Interviewer: The target is DNA-binding protein HU, with this sequence: MNKAQLAEKLHDMHAKKGMDTTKKHSEEVVDFVFDGITEALKKGDEVSIAGFGVFVTKQRKARTARNPRTGQTVQVPATTVPRFRAGKGLKEAVK

The starting minibinder is: HNMSDEEARAVFQRFREELLEIAGMLQRKIDAGPDSSEGRRARGYLEIINILIEAFEIIIAELSQ

A model of the two together, with the target as the first chain:
């Protein structure tokens, strides 16, 4: 499924509820949602889905490390470490 | 701290990989007892996870343009 297909589903849902929307409006809503998720994570904000879990990023500072094969010291740049934290219900479901 | 589009793409790729791993665990629960309460619950979460994987694939594609 792609954004156009998702927007069509949204438009169909609105039509079933008697809402007077356009396909273009539904496309704009879908774009807004996905842009919002992307921007939140790019800022280091969390994206929380109640009853499911939290998408979060953590910044790791630049550091040096040793290549275990060669013993050479290498520079490790600052990195962003993504982490999904499953909520309780999801954790129990996968046990 | 704001990440570049390239960094954000890698973040979403990593989240997609984590969700795929969780999907595999849920599928095993479903296969072990598809008509059980545990199997039905796992299927419900798997439906959510598949939607999120697809959403992240869309975001990854947009960040790759």
């Amino acid at each position: 499924m792609n954004k156009a297909q998702l927007a069509e589903k949204l438009h169909d849902m609105h039509a079933k509820k008697g809402m007077d929307t356009t396909k273009k409006h539904s496309e704009e809503v879908v774009d807004f949602v996905f842009d919002g998720i992307t921007e939140a994570l790019k800022k280091g904000d969390e994206v929380s889905i109640a009853g499911f879990g939290v998408f979060v990023t953590k910044q790791r500072k630049a550091r040096t490390a040793r290549n275990p094969r060669t013993g050479q010291t290498v520079q490790v740049p600052a990195t962003t470490v993504p982490r999904f934290r499953a909520g309780k219900g999801l954790k129990e479901a996968v046990k | 701290h704001n990440m570049s589009d390239e960094e954000a793409r890698a973040v979403f790729q990593r989240f997609r990989e984590e969700l795929l791993e969780i999907a595999g665990m849920l599928q095993r629960k479903i296969d072990a007892g598809p008509d059980s309460s545990e199997g039905r619950r796992a299927r419900g979460y798997l439906e959510i996870i598949n939607i999120l994987i697809e959403a992240f694939e869309i975001i990854i594609a947009e960040l790759s343009q």

Designer: All structures and binding effects discussed here are computed predictions, not measurements.

Interviewer: Take binder mutations F12->D and E62->D together. F12 rests against the target's I37, T38 and L41, and E62 forms a salt bridge with its K3. Is the pair favourable or unfavourable for binding?

Designer: Unfavourable, by prediction, so the starting design stays the parent. The variant has no reliable placement on the target. Putting a charge against hydrophobic residues is a plausible cost, but the two mutations can't be separated.

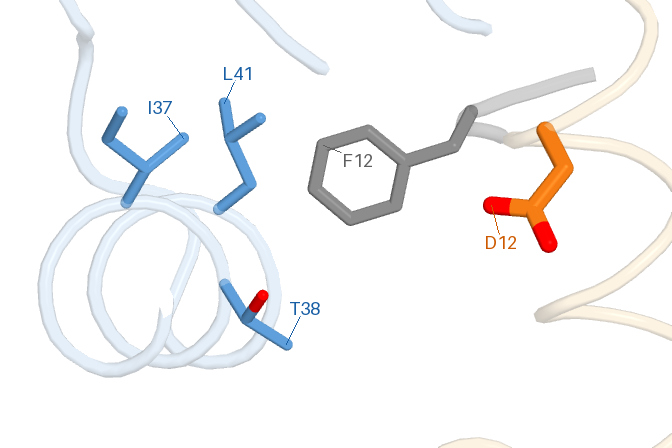
F12->D overlaid on the parent's pose near target I37, T38 and L41, with the old side chain gray, the new one orange and target residues blue. Dashes in these pictures mark polar contacts in a single prediction; only those that persist from model to model count as bonds in the text.

Interviewer: Binder K29 hydrogen-bonds to the backbone of target K95, and binder I49 touches target F52. With K29->E and I49->F, is binding up, down or flat?

Designer: Predicted binding is down, and neither is kept. The bound arrangement is uncertain. Glutamate cannot donate lysine's hydrogen bond, and phenylalanine needs more room than isoleucine, so either could be responsible.

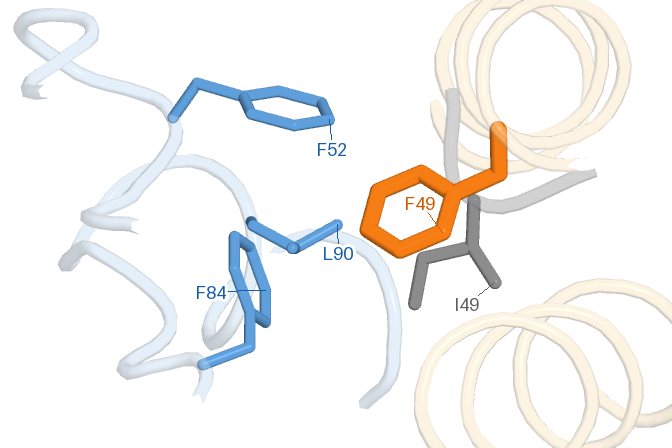
I49->F with target F52, F84 and L90.

Interviewer: V11, in the binder's first helix, lies against target T57 and P82. Briefly, what does V11->W do to binding?

Designer: It is expected to impair it, so valine stays. No dependable pose emerges, but tryptophan may be too bulky to sit against these target strands.

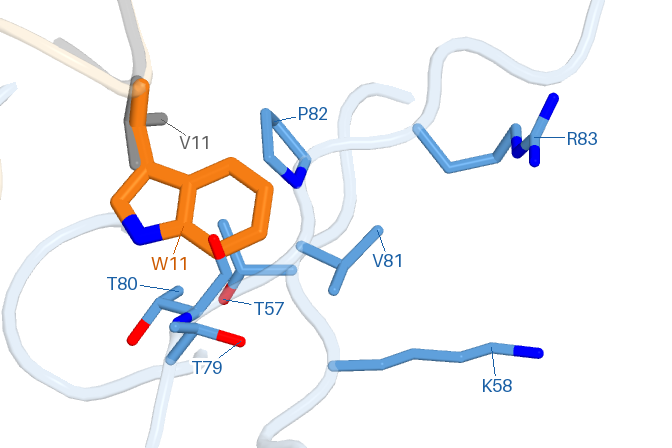
V11->W overlaid on the parent's pose, near target T57, T80 and P82.

Interviewer: N2, in the binder's opening loop, only grazes target K42 and K43. Does N2->H gain or lose affinity?

Designer: Neither; predicted affinity is conserved, and the parent is unchanged. Histidine just brushes target K42, so one marginal contact seems to replace another.

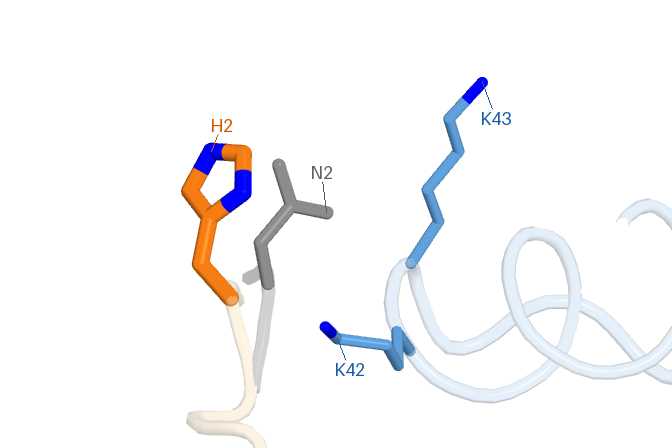
N2->H beside target K42 and K43.

Interviewer: L52, in the binder's second helix, meets target I49, F52 and F55. I only have budget for variants that improve binding. Does L52->W qualify?

Designer: It qualifies; predicted binding rises sharply, and this becomes the parent. Tryptophan keeps those partners and also reaches target I37. Its broad ring probably fills this hydrophobic patch more fully than leucine. Nearby, binder L19 picks up target F84, while binder F12 and Y45 lose touch with target I37 and F52, respectively.

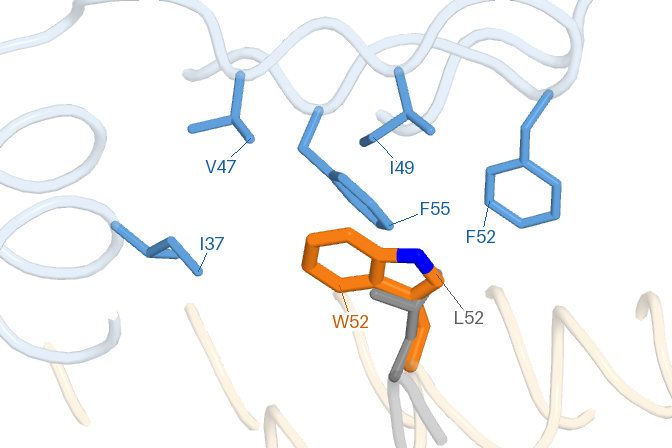
L52->W among target I37, V47, I49, F52 and F55.

Interviewer: Would E62->R, replacing the binder glutamate paired with target K3, hurt the binder's grip?

Designer: Yes, it is predicted to weaken binding, so E62 stays. Arginine forms salt bridges with target D31 and D35 but brings a positive charge close to K3. Binder R41 also loses its hydrogen bond to the backbone of target G89, and binder I58 its contact with target N2. In this parent, the new bridges apparently don't cover those costs.

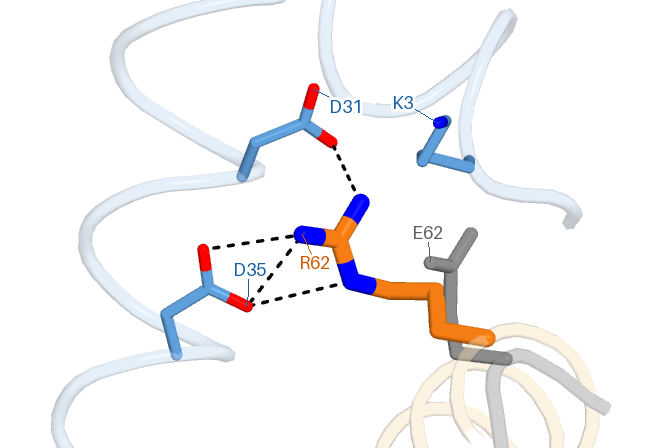
E62->R with target K3, D31 and D35.

Interviewer: Binder E18 makes a salt bridge with target R83 and a hydrogen bond to the backbone of target F84. Is E18->N favourable or unfavourable?

Designer: Strongly unfavourable in the prediction, and it is dropped. There is no trustworthy pose to inspect, but asparagine is shorter and uncharged, so it may fail to reach that backbone and could not keep the salt bridge.

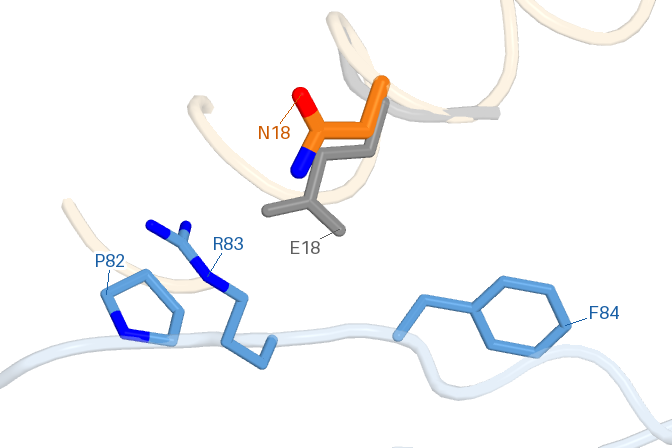
E18->N overlaid on the parent's pose beside target P82, R83 and F84.

Interviewer: Binder F12 now sits against target T38 and L41. Up, down or flat for F12->W?

Designer: Far down, as computed, so phenylalanine remains. The variant can't be placed with confidence. This particular parent may have trouble accommodating the larger ring, though there are no contacts to confirm that.

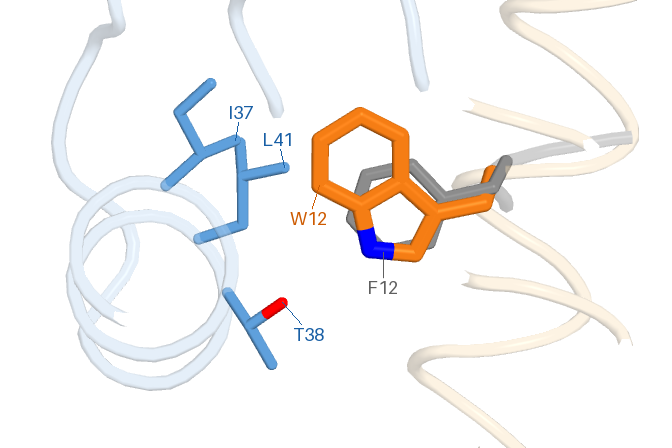
F12->W near target I37, T38 and L41.

Interviewer: Binder I59 touches F34 and T38 on a target helix. In brief, I59->M and binding?

Designer: It improves modelled binding and joins W52 in the parent. Methionine holds both contacts and adds target I37, while binder F56 gains target L41. A longer, unbranched side chain probably follows this helix surface more closely.

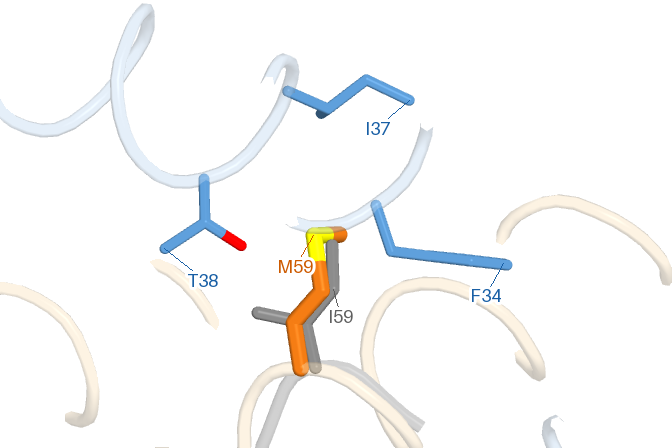
I59->M against target F34, I37 and T38.

Interviewer: Binder E62 pairs with target K3 but also lies near the like-charged target D35. Does E62->A gain or lose affinity?

Designer: Neither; computed affinity holds, and the parent keeps E62. Alanine makes no lasting contact with the target. The salt bridge seems to be worth little overall, perhaps because repulsion from D35 offsets it.

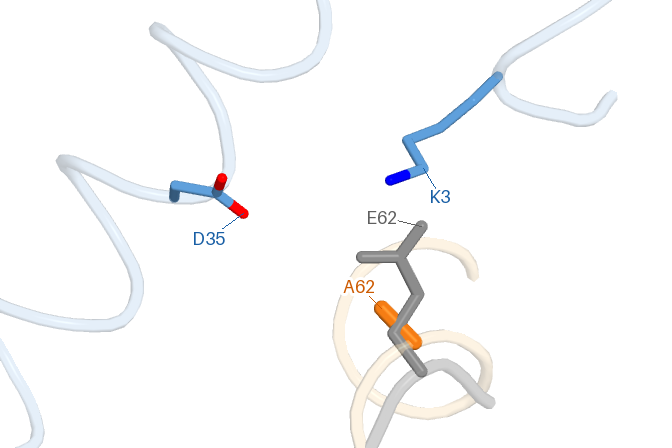
E62->A with target K3 and D35.

Interviewer: Now combine N2->H with E54->A. Binder N2 skims target K42 and K43, and binder E54 leans on target M1. Does the pair earn a place in my budget?

Designer: It does; predicted binding goes up, and both are carried forward. H2 hydrogen-bonds to target E39 and settles against K42 and K43, while A54 scarcely reaches M1. Binder E7 also gains a hydrogen bond to target T80. The closer fit of the loop may help, but N2->H alone looks neutral in an earlier parent and E54->A isn't isolated, so neither gets sole credit.

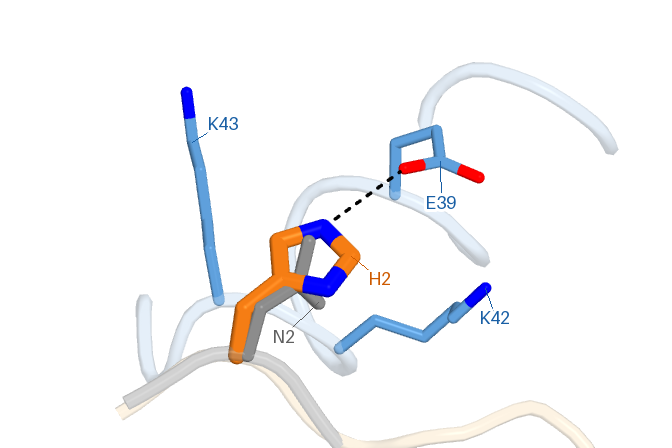
N2->H with target E39, K42 and K43.

Interviewer: Binder Y45 lies against target G89, L90 and A93 and hydrogen-bonds to the L90 backbone. Binder E62 still pairs with target K3. Would Y45->F plus E62->R hurt the grip?

Designer: No, binding is expected to hold steady, and the parent stays. F45 keeps the packing without the hydrogen bond, and R62 again bridges to target D31 and D35 while sitting near K3. That suggests the ring matters more than the hydroxyl. However, E62->R alone is unfavourable in an earlier parent, so the effects could be masking each other.

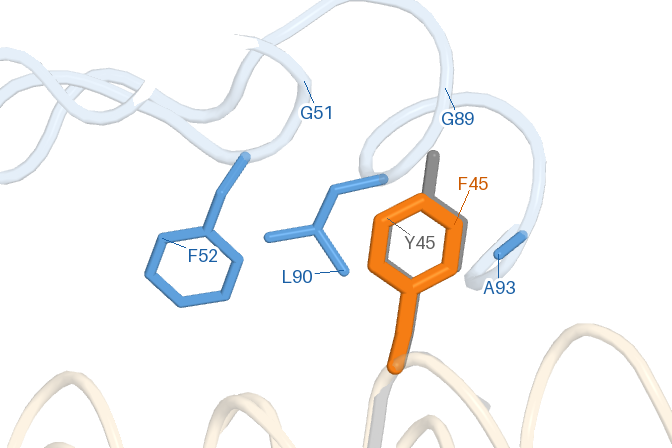
Y45->F near target F52, G89, L90 and A93.

Interviewer: In this parent, binder E18 hydrogen-bonds to the backbone of target F84. Briefly, what about E18->Y?

Designer: It impairs predicted binding and isn't kept. Tyrosine makes only glancing contact with target P82, R83 and F84, and the hydrogen bond is gone. Together with the asparagine result, this suggests the site needs glutamate's particular reach and carboxylate.

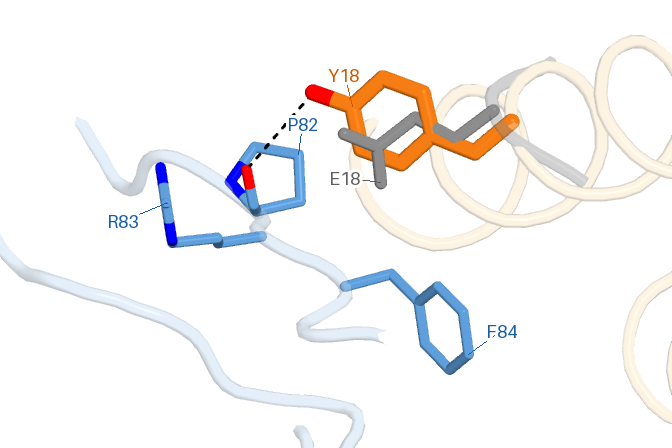
E18->Y beside target P82, R83 and F84.

Interviewer: Binder L19 nestles against target F55 and F84. Does L19->M gain or lose affinity relative to the parent?

Designer: It loses predicted affinity, so leucine stays. Methionine touches the same rings, so its own contacts don't explain the drop. Binder F56 loses target L41 and binder M59 loses target T38, hinting that leucine's shape supports the neighbouring packing.

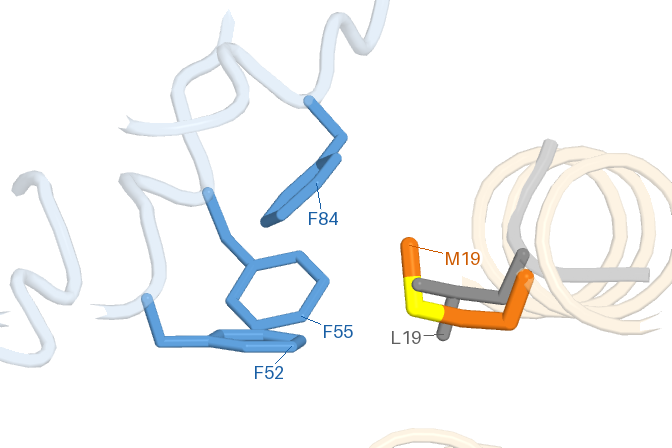
L19->M with target F52, F55 and F84.

Interviewer: Consider F12->W on the current parent, where binder F12 still contacts target T38 and L41. Does it qualify as an improvement?

Designer: It doesn't; computed binding is flat, and F12 stays. Tryptophan lies against target L41 and K42. Binder H2 loses its packing and binder M3 its backbone hydrogen bond to K42, while binder E7 bonds to the backbone of target T80. Gains and losses may balance. Given the large predicted penalty earlier, tolerance seems to depend on the rest of the binder.

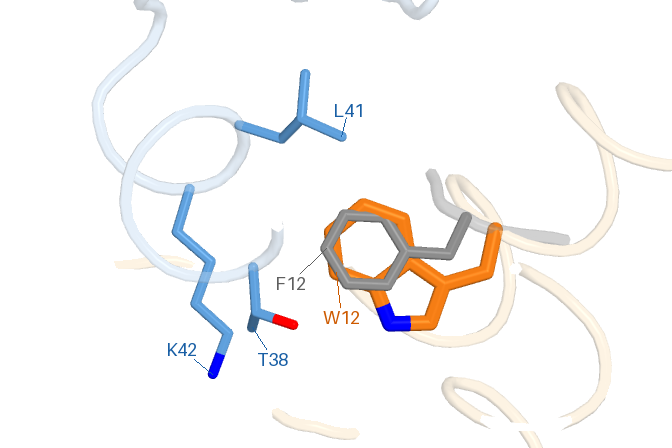
F12->W near target T38, L41 and K42.

Interviewer: Binder I48 touches target F52. Would I48->L loosen the grip?

Designer: No, modelled binding stays level, and the parent keeps isoleucine. Leucine meets the same ring, so either of these similarly sized hydrophobic side chains appears to serve.

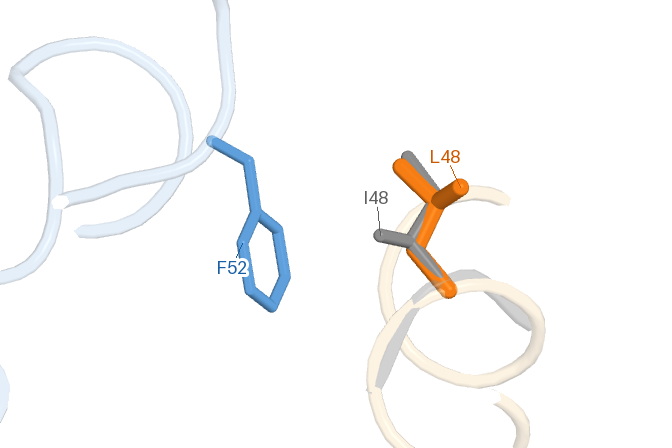
I48->L against target F52.

Interviewer: Binder Y45 covers target G89, L90 and A93 and bonds to the L90 backbone. Is Y45->V favourable or unfavourable?

Designer: Very unfavourable, by prediction, so tyrosine is retained. No clear bound structure emerges. Since the phenylalanine-containing variant holds up without the hydroxyl, the likelier problem is that valine is too short to cover the surface the ring does.

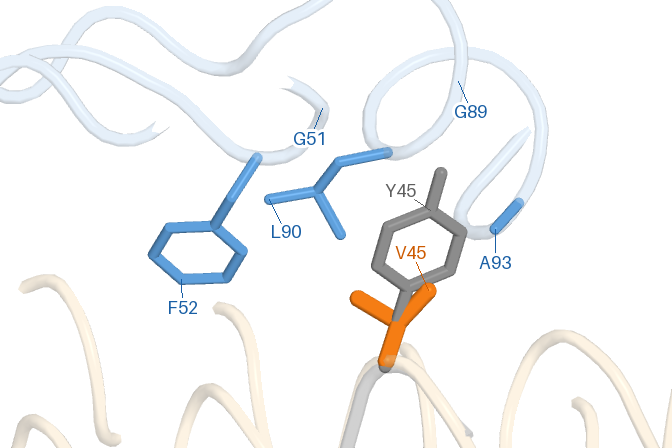
Y45->V overlaid on the parent's pose near target F52, G89, L90 and A93.

Interviewer: Binder A8 sits against target K42. Does A8->Q send binding up, down or leave it flat?

Designer: Predicted binding falls steeply, and alanine stays. Glutamine still touches K42, and binder F15 gains target L41. But binder H2 loses its packing against target K42 and K43, and binder M3 its backbone hydrogen bond. The longer side chain may crowd that loop, although F12->W sheds the same contacts in this parent without a penalty, so they don't fully explain the drop.

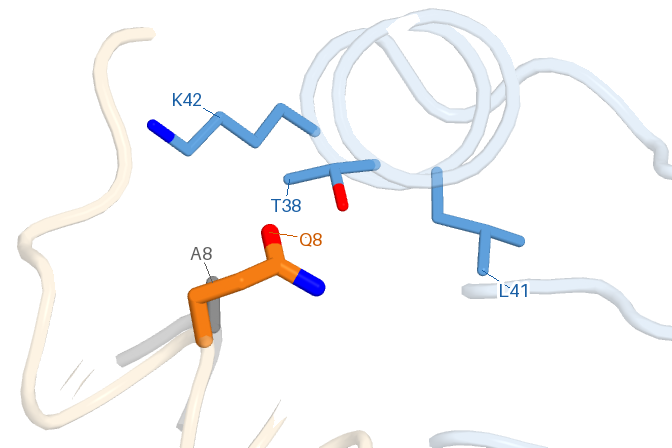
A8->Q with target T38, L41 and K42.

Interviewer: Which design ranks best overall?

Designer: The one carrying N2->H, L52->W, E54->A and I59->M, which is predicted to bind far better than the start: HHMSDEEARAVFQRFREELLEIAGMLQRKIDAGPDSSEGRRARGYLEIINIWIAAFEIMIAELSQ

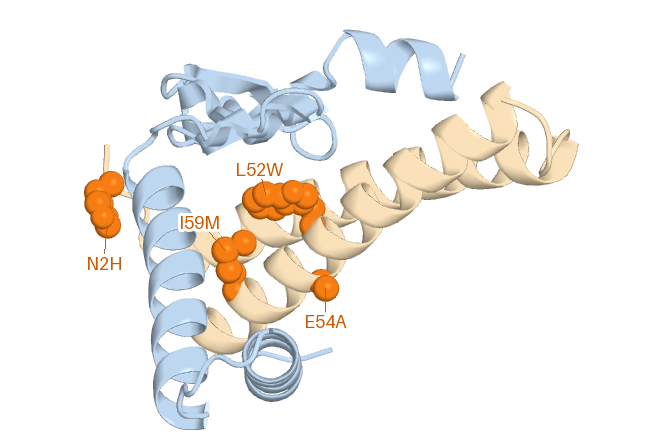
The whole final complex, with the target pale blue, the binder pale orange and side chains that differ from the start as orange spheres.

Interviewer: What does this target want from a binder?

Designer: The predictions favour two helices that closely cover its hydrophobic surface. The clearest gain comes from tryptophan at binder position 52, against target I37, I49, F52 and F55, followed by methionine at 59, against target F34, I37 and T38. They also favour leucine at binder position 19, an aromatic ring at 45, and glutamate at 18 to reach the backbone of target F84. Binder F15, I22 and L26 extend the modelled packing, though no variant probes them. Histidine at 2 and alanine at 54 are favoured as a pair.

On the binder, the predictions argue against bulk at A8 or V11, shrinking Y45 to valine, and replacing E18 with asparagine or tyrosine. Phenylalanine is the safer choice at 12, where tryptophan is neutral at best. Position 48 accepts leucine and position 62 accepts alanine, while arginine at 62 brings extra salt bridges without better predicted binding.